Client: My target is threonylcarbamoyl-AMP synthase from Spirochaetota: MLASSSDFHLDEKGRLSFLCKLDSSENPLQTLYFHTTEDALAFIAEYPEPQKQIPLLIEAYASLLKEGKLVAFPTETVYGLGADATNEEAVKRIFSAKQRPFFDPLIVHIADLSQLDGLAKDVSEQAYTLMRTFWPGPLTLVLKKSGNVPSLVTAGSETVAVRMPANALALSLIKASGIPIAAPSANRFGYTSPTTAAHVKEQLGDRIEAILDGGACTVGIESTVLSLCTEVPTILRPGKIGIDELIPILGNVKIAQKAGPTDTTLPSPGLLDSHYAPTTPFYLVDDVSLYQDRSDVGVILVEKSSVPFKGPVVTISETDDAEEVARRLYWAIRHLDSMHLTCMVGSLMEERGIGVAINNRLRKAATKA

The starting design is a 79-residue minibinder: MSDKERQQKLMIKAVKVMIRKVKKYLRHLDGNPHHDDDEVILIQLAGMSPEQRELFREQLKKELKLAQAKLKKMEKEAQ

Predicted structure:
């Protein structure tokens, strides 16, 4: 029989769950995984009122990272599965927990620019201008790596991807740990990126030591990845920070292309991105209204419609707010996928602003015809 | 469809995706022009020394063999 105070629940697998008030969020669930009852009881004795001890809880999560353990944590984009970026054994655990291919590099998260000295070299003034402008924020920079970055973090490349996330809990965790945190999205390979702690618990809960719940992510899609190691600065993955925001600093910027440079009808999935292919076939079509009489077809609306569809419909934003579409995109796909439909259909947004990123993710989710 | 059958189908799909991605990387390392060339992969490979590319190639070949064997086993079990 495991002891429980009023704020804790300990299950038969040694998982200790408690509710904790965070700044502007409801009582998010915090979950720690202990291998023995003795360890769980020691934690409860140290933290008897966790809702009043949030700074000390950050130190407990930071200690796990320093010990080479895995901690899932919130960002403004998606939840990350964090490990000490300088600890090769901890990084290996990221790949095994996610079943992630070794050729997908990790993004290193920092809380202070001084942490760059151990990660990157030959950082240009333009790179610093980008950092001053967009960090903390949903922009990842690919820079020349220093010799201190383990090969597995960079997938064997001489470059490193670095980001300062715009999330108070993430920054507090990184600062408390004193280490740079390598973190991909906190989902199993091939599954949708998580925007809540519940998503993380469902997919990875039995494989990691802790989940830091910071509520739902405010952006909902992965960061923009920009390489400064190419002749022309190149967006490798579109995100919330768009090309129009980058041009004033960089002058000339391009978006990396897939095969077929002049034909816009050929979708090409990116291999550096996590992607979600729902179980239900998902097709991108020019006109979803052609499916209005199909009760067995689900419709994802990135723009609201007055068409009376007979099947299930998700209108992602009732106000045609593209940022709300991005925030709820992964939820909408999951929602329809759970309904056992013949297929799902959707259409692309205007290729402008965050719509570029939304379309990129829609193309990655789509079934190839 | 049972929960176990659904999870098996998802696992098979994930392994097939892995195989396709590995084959795509190997084609780019071989330098053969192809209609599905991927600039993101080319940029990633350009960030590697020749020695790093050879280590990467050998690891990809190992991963491909493992994924193909896993897929064959999973498809037999699903019959």
């Amino acid at each position: 029989m495991l002891a429980s105070s009023s704020d804790f629940h300990l299950d038969e697998k040694g998982r200790l769950s408690f509710l904790c008030k965070l700044d502007s969020s409801e009582n998010p669930l915090q979950t720690l995984y202990f291998h023995t009852t003795e360890d769980a009881l020691a934690f409860i004795a140290e933290y008897p009122e966790p809702q009043k001890q949030i700074p000390l809880l950050i130190e407990a999560y930071a200690s796990l990272l320093k010990e080479g353990k895995l901690v899932a944590f919130p960002t403004e984009t998606v939840y990350g599965l964090g490990a000490d970026a300088t600890n090769e054994e901890a990084v290996k655990r990221i790949f095994s927990a996610k079943q992630r291919p070794f050729f997908d590099p990790l993004i290193v998260h920092i809380a202070d620019l001084s942490q760059l000295d151990g990660l990157a070299k030959d950082v240009s003034e333009q790179a610093y201008t980008l950092m001053r402008t967009f960090w903390p924020g949903p922009l990842t920079l690919v820079l020349k790596k220093s010799g201190n970055v383990p090969s597995l973090v960079t997938a064997g490349s001489e470059t490193v991807a670095v980001r300062m996330p715009a999330n108070a809990l993430a920054l507090s965790l990184i600062k408390a740990s004193g280490i740079p945190i390598a973190a991909p999205s906190a989902n199993r390979f091939g599954y949708t990126s998580p925007t809540t702690a519940a998503h993380v618990k469902e997919q990875l809960g039995d494989r990691i030591e802790a989940i830091l719940d910071g509520g739902a992510c405010t952006v909902g899609i992965e960061s923009t990845v920009l390489s400064l190691c190419t002749e022309v600065p190149t967006i490798l993955r579109p995100g919330k920070i768009g090309i129009d925001e980058l041009i004033p600093i960089l002058g000339n910027v391009k978006i990396a292309q897939k095969a077929g440079p002049t034909d816009t009808t050929l979708p090409s999935p990116g291999l550096l991105d996590s992607h979600y292919a729902p179980t239900t076939p998902f097709y991108l079509v020019d006109d979803v209204s052609l499916y209005q009489d199909r009760s067995d077809v689900g419709v994802i609306l990135v723009e609201k419609s007055s068409v009376p569809f007979k099947g299930p419909v998700v209108t992602i934003s009732e106000t045609d707010d593209a940022e709300e579409v991005a925030r709820r995109l992964y939820w909408a796909i999951r929602h329809l996928d759970s309904m056992h439909l013949t297929c799902m259909v959707g259409s692309l947004m205007e290729e402008r602003g965050i719509g570029v990123a939304i379309n990129n993710r829609l193309r990655k989710a789509a079934t190839k015809a | 469809m049972s929960d176990k059958e659904r999870q098996q189908k998802l696992m098979i799909k994930a392994v097939k995706v892995m195989i396709r991605k590995v084959k795509k990387y190997l084609r780019h390392l071989d330098g053969n022009p192809h209609h599905d060339d991927d600039e993101v992969i080319l940029i990633q490979l350009a960030g590697m020394s020749p020695e790093q590319r050879e280590l990467f190639r050998e690891q990809l070949k190992k991963e491909l063999k493992l994924a193909q064997a896993k897929l064959k086993k999973m498809e037999k079990e699903a019959q």

How does it sit?

Consultant: All structures and binding effects here are computed, not measured. The binder's first helix runs from the target's T279 and Y191 to its F189 and F103. The second lies against the target's strand residues T234 and L236 and its K254 to A259 loop. The third meets the target's F102, F103 and E158.

Client: What about F56W with K70R? In helix 3, F56 rests against the target's F102 and F103, while K70 grazes its Q99.

Consultant: This mutant ranks worse than the start. W56 keeps both partners and hydrogen bonds to the target's A155 backbone, and R70 still grazes Q99. However, the binder's M18 loses F103, so the larger ring may disturb nearby packing.

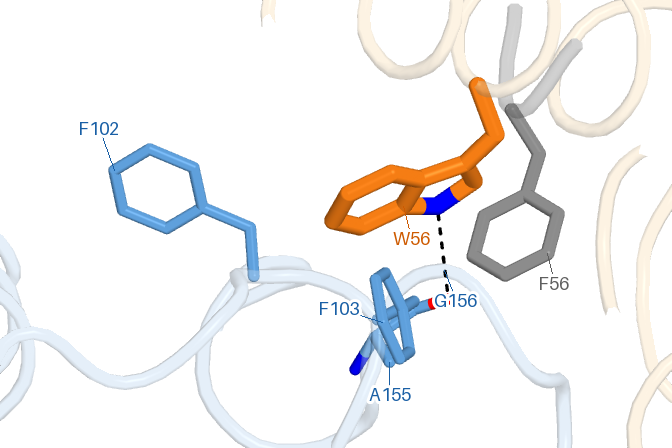
F56W beside target F102, F103 and A155, with the old side chain gray, the new one orange and target residues blue. In every panel, a dashed line is a polar contact in that particular model; the description keeps to bonds found in a majority of the models.

Client: And K21R with Q52E? K21 touches the target's F103, and Q52 hydrogen bonds to its G156 and E158.

Consultant: The predicted effect is negative. R21 gains a salt bridge to the target's D104, but E52 puts a negative charge beside E158. Repulsion and lost hydrogen bonds probably outweigh the gain.

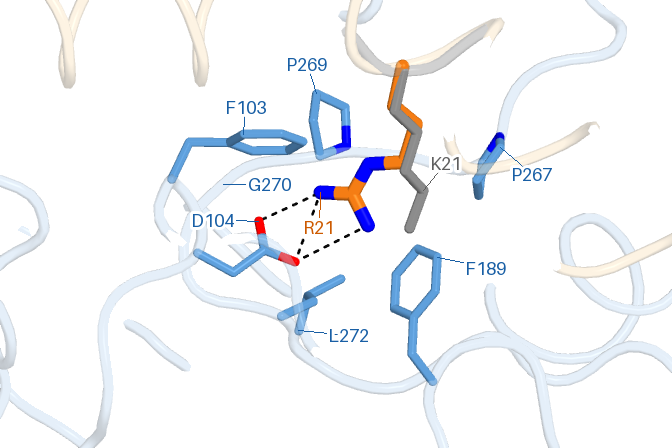
K21R with target F103, D104, F189 and P269.

Client: Suppose F56W comes with Q44F? In helix 2, Q44 hydrogen bonds to the target's F103 backbone.

Consultant: That is predicted to diminish binding sharply. F44 reaches the target's P105, A155 and S157 but cannot form that bond, and the binder's W56 and L60 lose the target's F102. Two enlarged side chains may crowd this region.

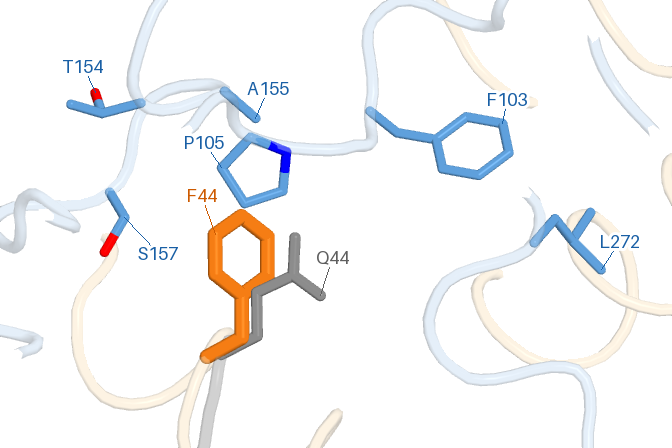
Q44F among target F103, P105, A155 and S157.

Client: How about E39N with Q59F? E39 forms a salt bridge with the target's K254 and hydrogen bonds to its Q257; Q59 leans on its F102.

Consultant: It ranks far worse, and the binder cannot be placed reliably. Shorter, neutral asparagine would give up the salt bridge, though F59 may also contribute.

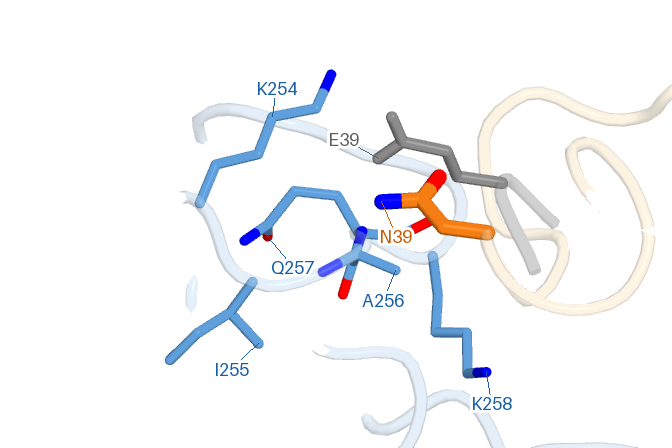
E39N laid onto the earlier pose, near target K254 and Q257.

Client: What of L10A with D38N? L10 contacts the target's Y191 and T279, and D38 pairs with its K258.

Consultant: The predicted effect is about neutral, so the start remains the current lead. A10 keeps Y191, and N38 only brushes the target's loop. A new salt bridge from the binder's R6 to the target's D337 may offset the losses.

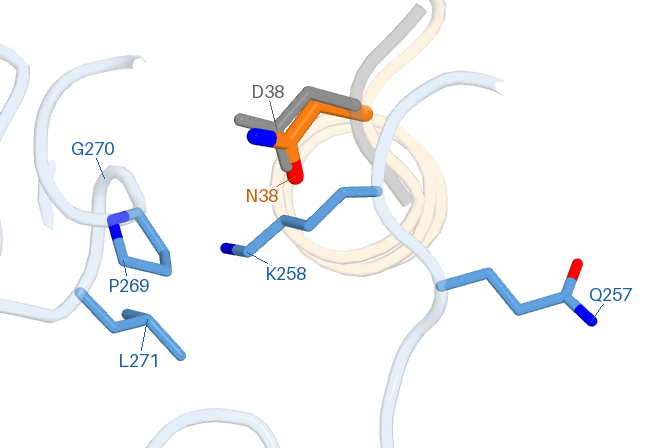
D38N next to target Q257 and K258.

Client: And M18W with Q59M? M18 nestles among the target's P101, F103 and F189, with Q59 on its F102.

Consultant: This pair is computed to be unfavorable. Both new residues keep the same partners, so the contacts do not explain it.

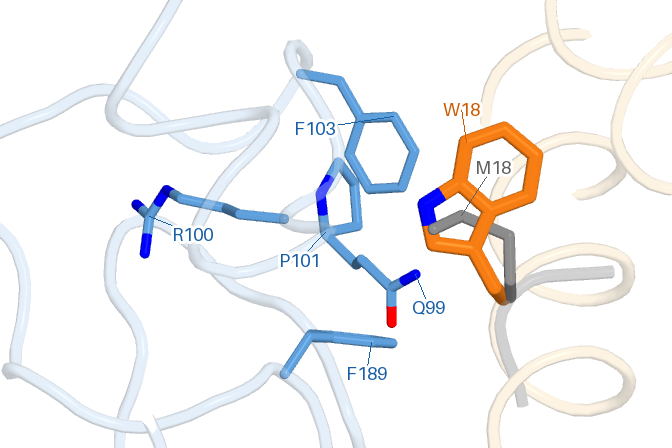
M18W among target P101, F103 and F189.

Client: What about M11Q with Q59L? M11 has no lasting target contact, and Q59 again starts on the target's F102.

Consultant: This mutant ranks better and becomes the current lead. Q11 lightly touches the target's R188 and Y191, L59 stays on F102, and the binder's R6 pairs with the target's D337. Leucine may suit that aromatic face, but neither change is isolated, and the other nonpolar residues at 59 appear in poorer mutants.

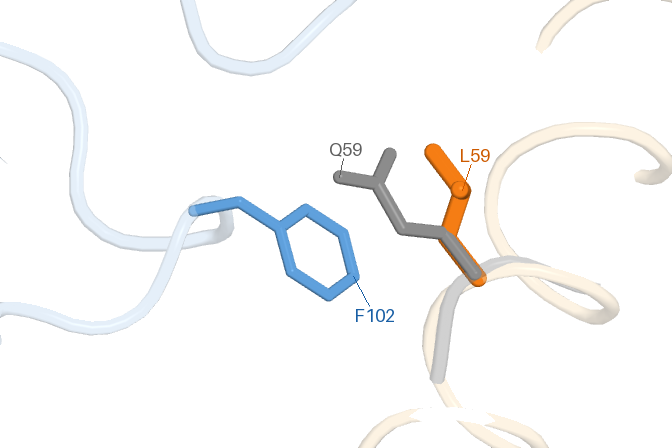
Q59L beside target F102.

Client: From there, R20K with I43K? R20 makes no consistent contact, while I43 lies against the target's T230, T234 and L236.

Consultant: The predicted effect is strongly negative, with no dependable binding arrangement. Burying a charge against that uncharged patch is the likeliest cause.

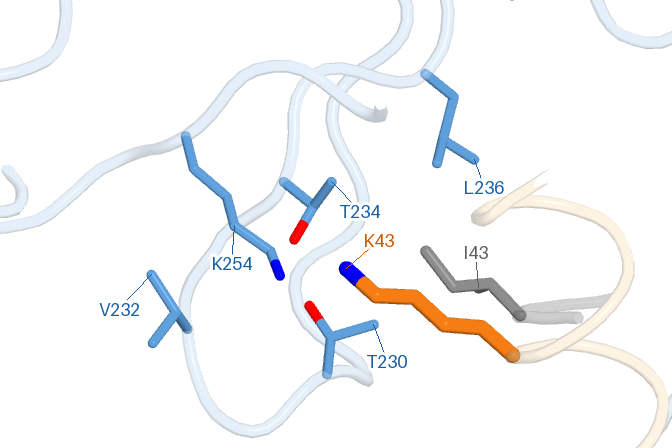
I43K laid onto the earlier pose, near target T230, T234 and L236.

Client: And M48T with F56M? M48, in a loop, covers the target's G156 and S157, and F56 meets its F102 and F103.

Consultant: It ranks far worse than the current lead. Both replacements only skim the target, and the binder's G47 loses its hydrogen bond to S157. The smaller side chains probably leave this area underfilled.

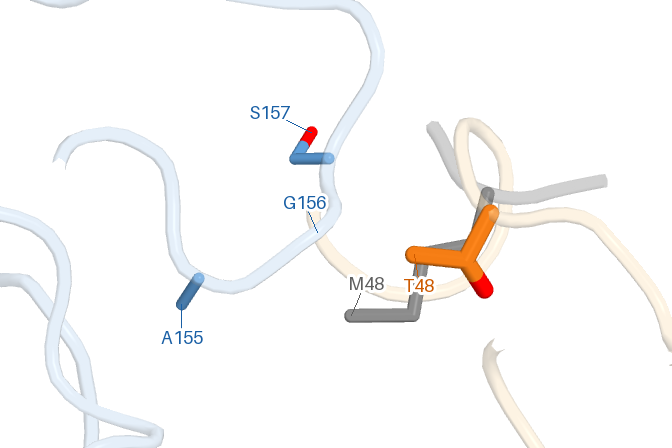
M48T by target A155, G156 and S157.

Client: How do E39Q and I43V fare? E39 holds the target's K254 and Q257, and I43 sits on the patch around its T234.

Consultant: They are predicted to diminish binding greatly. Q39 still touches Q257 but loses the salt bridge and hydrogen bonds, while V43 no longer reaches T234. Charge and reach may both matter on helix 2, even between similar residues.

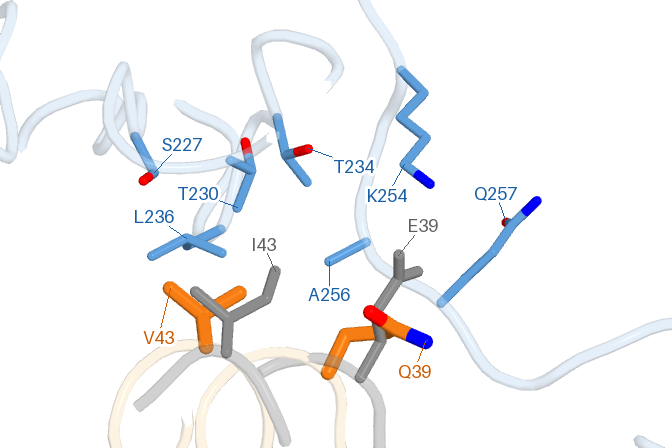
E39Q and I43V with target T234, L236, K254 and Q257.

Client: What about M18Y with L60Y? Both old residues touch the target's F103; M18 also meets its P101 and F189, and L60 its F102.

Consultant: That is computed to be very unfavorable. Y60 keeps its partners, but Y18 retains only P101, the binder shifts, and its Q52 lets go of the target's E158. Rigid rings seem to fit poorly here.

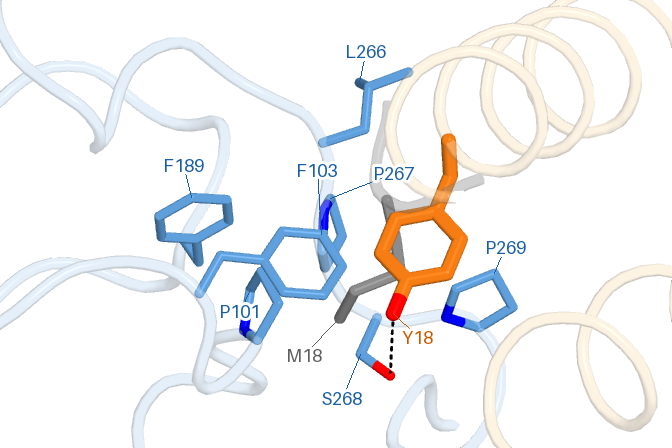
M18Y near target P101, F103 and F189.

Client: And R6E with F56Y? R6 bonds to the target's T279 and D337, and F56 rests on its F102 and F103.

Consultant: This mutant ranks far worse. E6 merely brushes the target's H340, plausibly repelled by D337. Y56 hydrogen bonds to the F103 backbone but leaves F102, so either change could be costly.

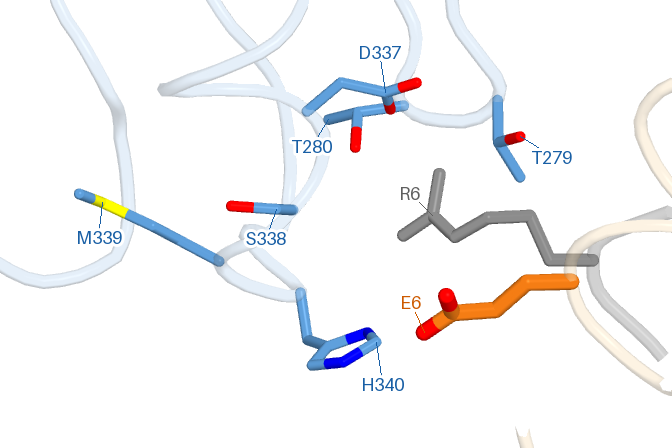
R6E near target T279, D337 and H340.

Client: What of L10K with K24Y? L10 touches the target's Y191 and T279, and K24 sits near its K258.

Consultant: They are predicted to boost binding, and both join the current lead. K10 keeps those contacts and hydrogen bonds to the target's backbone at G190 and A277, while Y24 settles against its P269. The added bonds, relief of repulsion between lysines, or both could explain it.

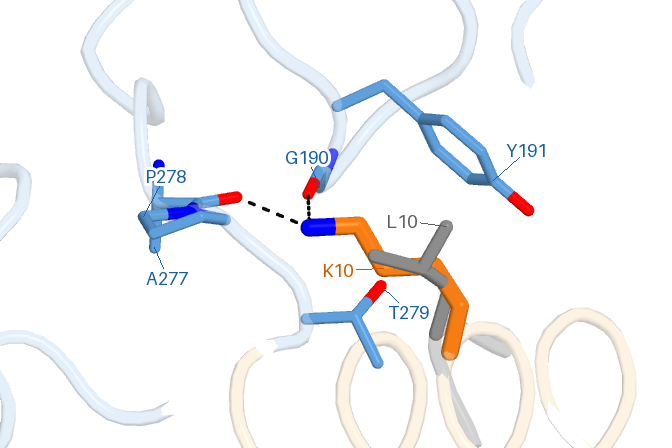
L10K among target G190, Y191, A277 and T279.

Client: How about Q52L with L60W? Q52 hydrogen bonds to the target's G156 and E158, and L60 contacts its F102 and F103.

Consultant: The predicted effect is strongly negative, and no trustworthy pose emerges. Leucine cannot make those side-chain bonds, and tryptophan may be too bulky.

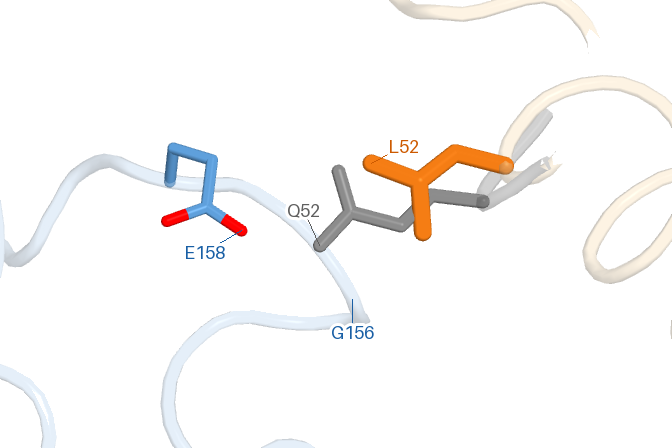
Q52L laid onto the earlier pose, near target G156 and E158.

Client: And Y24L with D37Y? Y24 touches the target's P269, and the loop residue D37 shares a backbone hydrogen bond with its A259.

Consultant: This mutant ranks better and becomes the current lead. L24 meets the target's L272, while Y37 keeps the backbone bond and lies along its Q257, K258 and A259. Broader packing probably helps, though the credit cannot be divided.

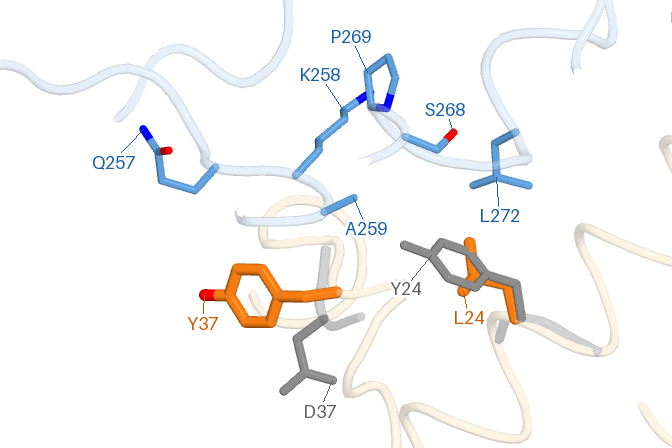
D37Y and Y24L with target Q257, K258, A259 and L272.

Client: What about L60M with E63D? L60 now rests on the target's F103, and E63 grazes its F102.

Consultant: The pair is computed to be unfavorable. M60 keeps F103, but D63 falls out of contact and the binder's M18 loses F103, suggesting looser packing around the target's rings.

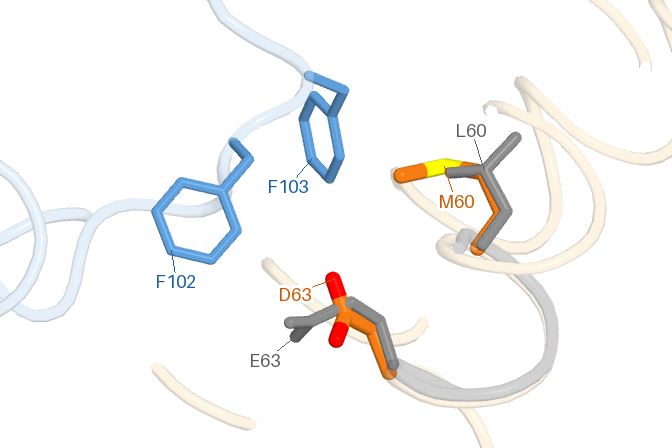
L60M and E63D beside target F102 and F103.

Client: Which design is best overall?

Consultant: The one carrying L10K, M11Q, K24L, D37Y and Q59L, which ranks far better than the start and has a confidently predicted interface: MSDKERQQKKQIKAVKVMIRKVKLYLRHLDGNPHHDYDEVILIQLAGMSPEQRELFRELLKKELKLAQAKLKKMEKEAQ

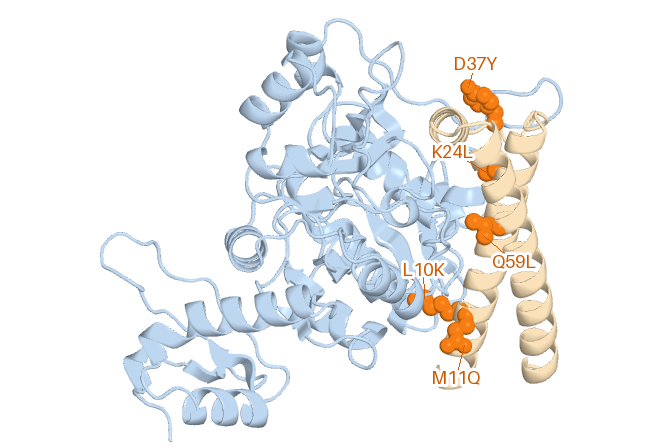
The whole final complex, with the target pale blue, the binder pale orange and side chains that differ from the start as orange spheres.

Client: So what does this target want from a binder?

Consultant: Changes come in pairs, so preferences at single positions are inferences. The predictions favor surrounding the target's F103 with closely fitted nonpolar side chains, notably the binder's M18, F56 and L60. On helix 2, they favor an acidic E39 facing the target's K254, a hydrophobic I43 on its T234 patch, and Q44 bonding to its backbone. The binder's M48 and a neutral, polar Q52 suit the target's G156 to E158 loop.

At the edges, they favor positive R6 and K10, both paired with the target's D337 in the best design, and packing from the binder's L24 and Y37. They disfavor bigger rings at binder positions 18, 44, 56 and 60, smaller side chains at 48 and 56, removing the charge at 39, adding one at 43, and acids at 6 or 52, which face the target's own acids.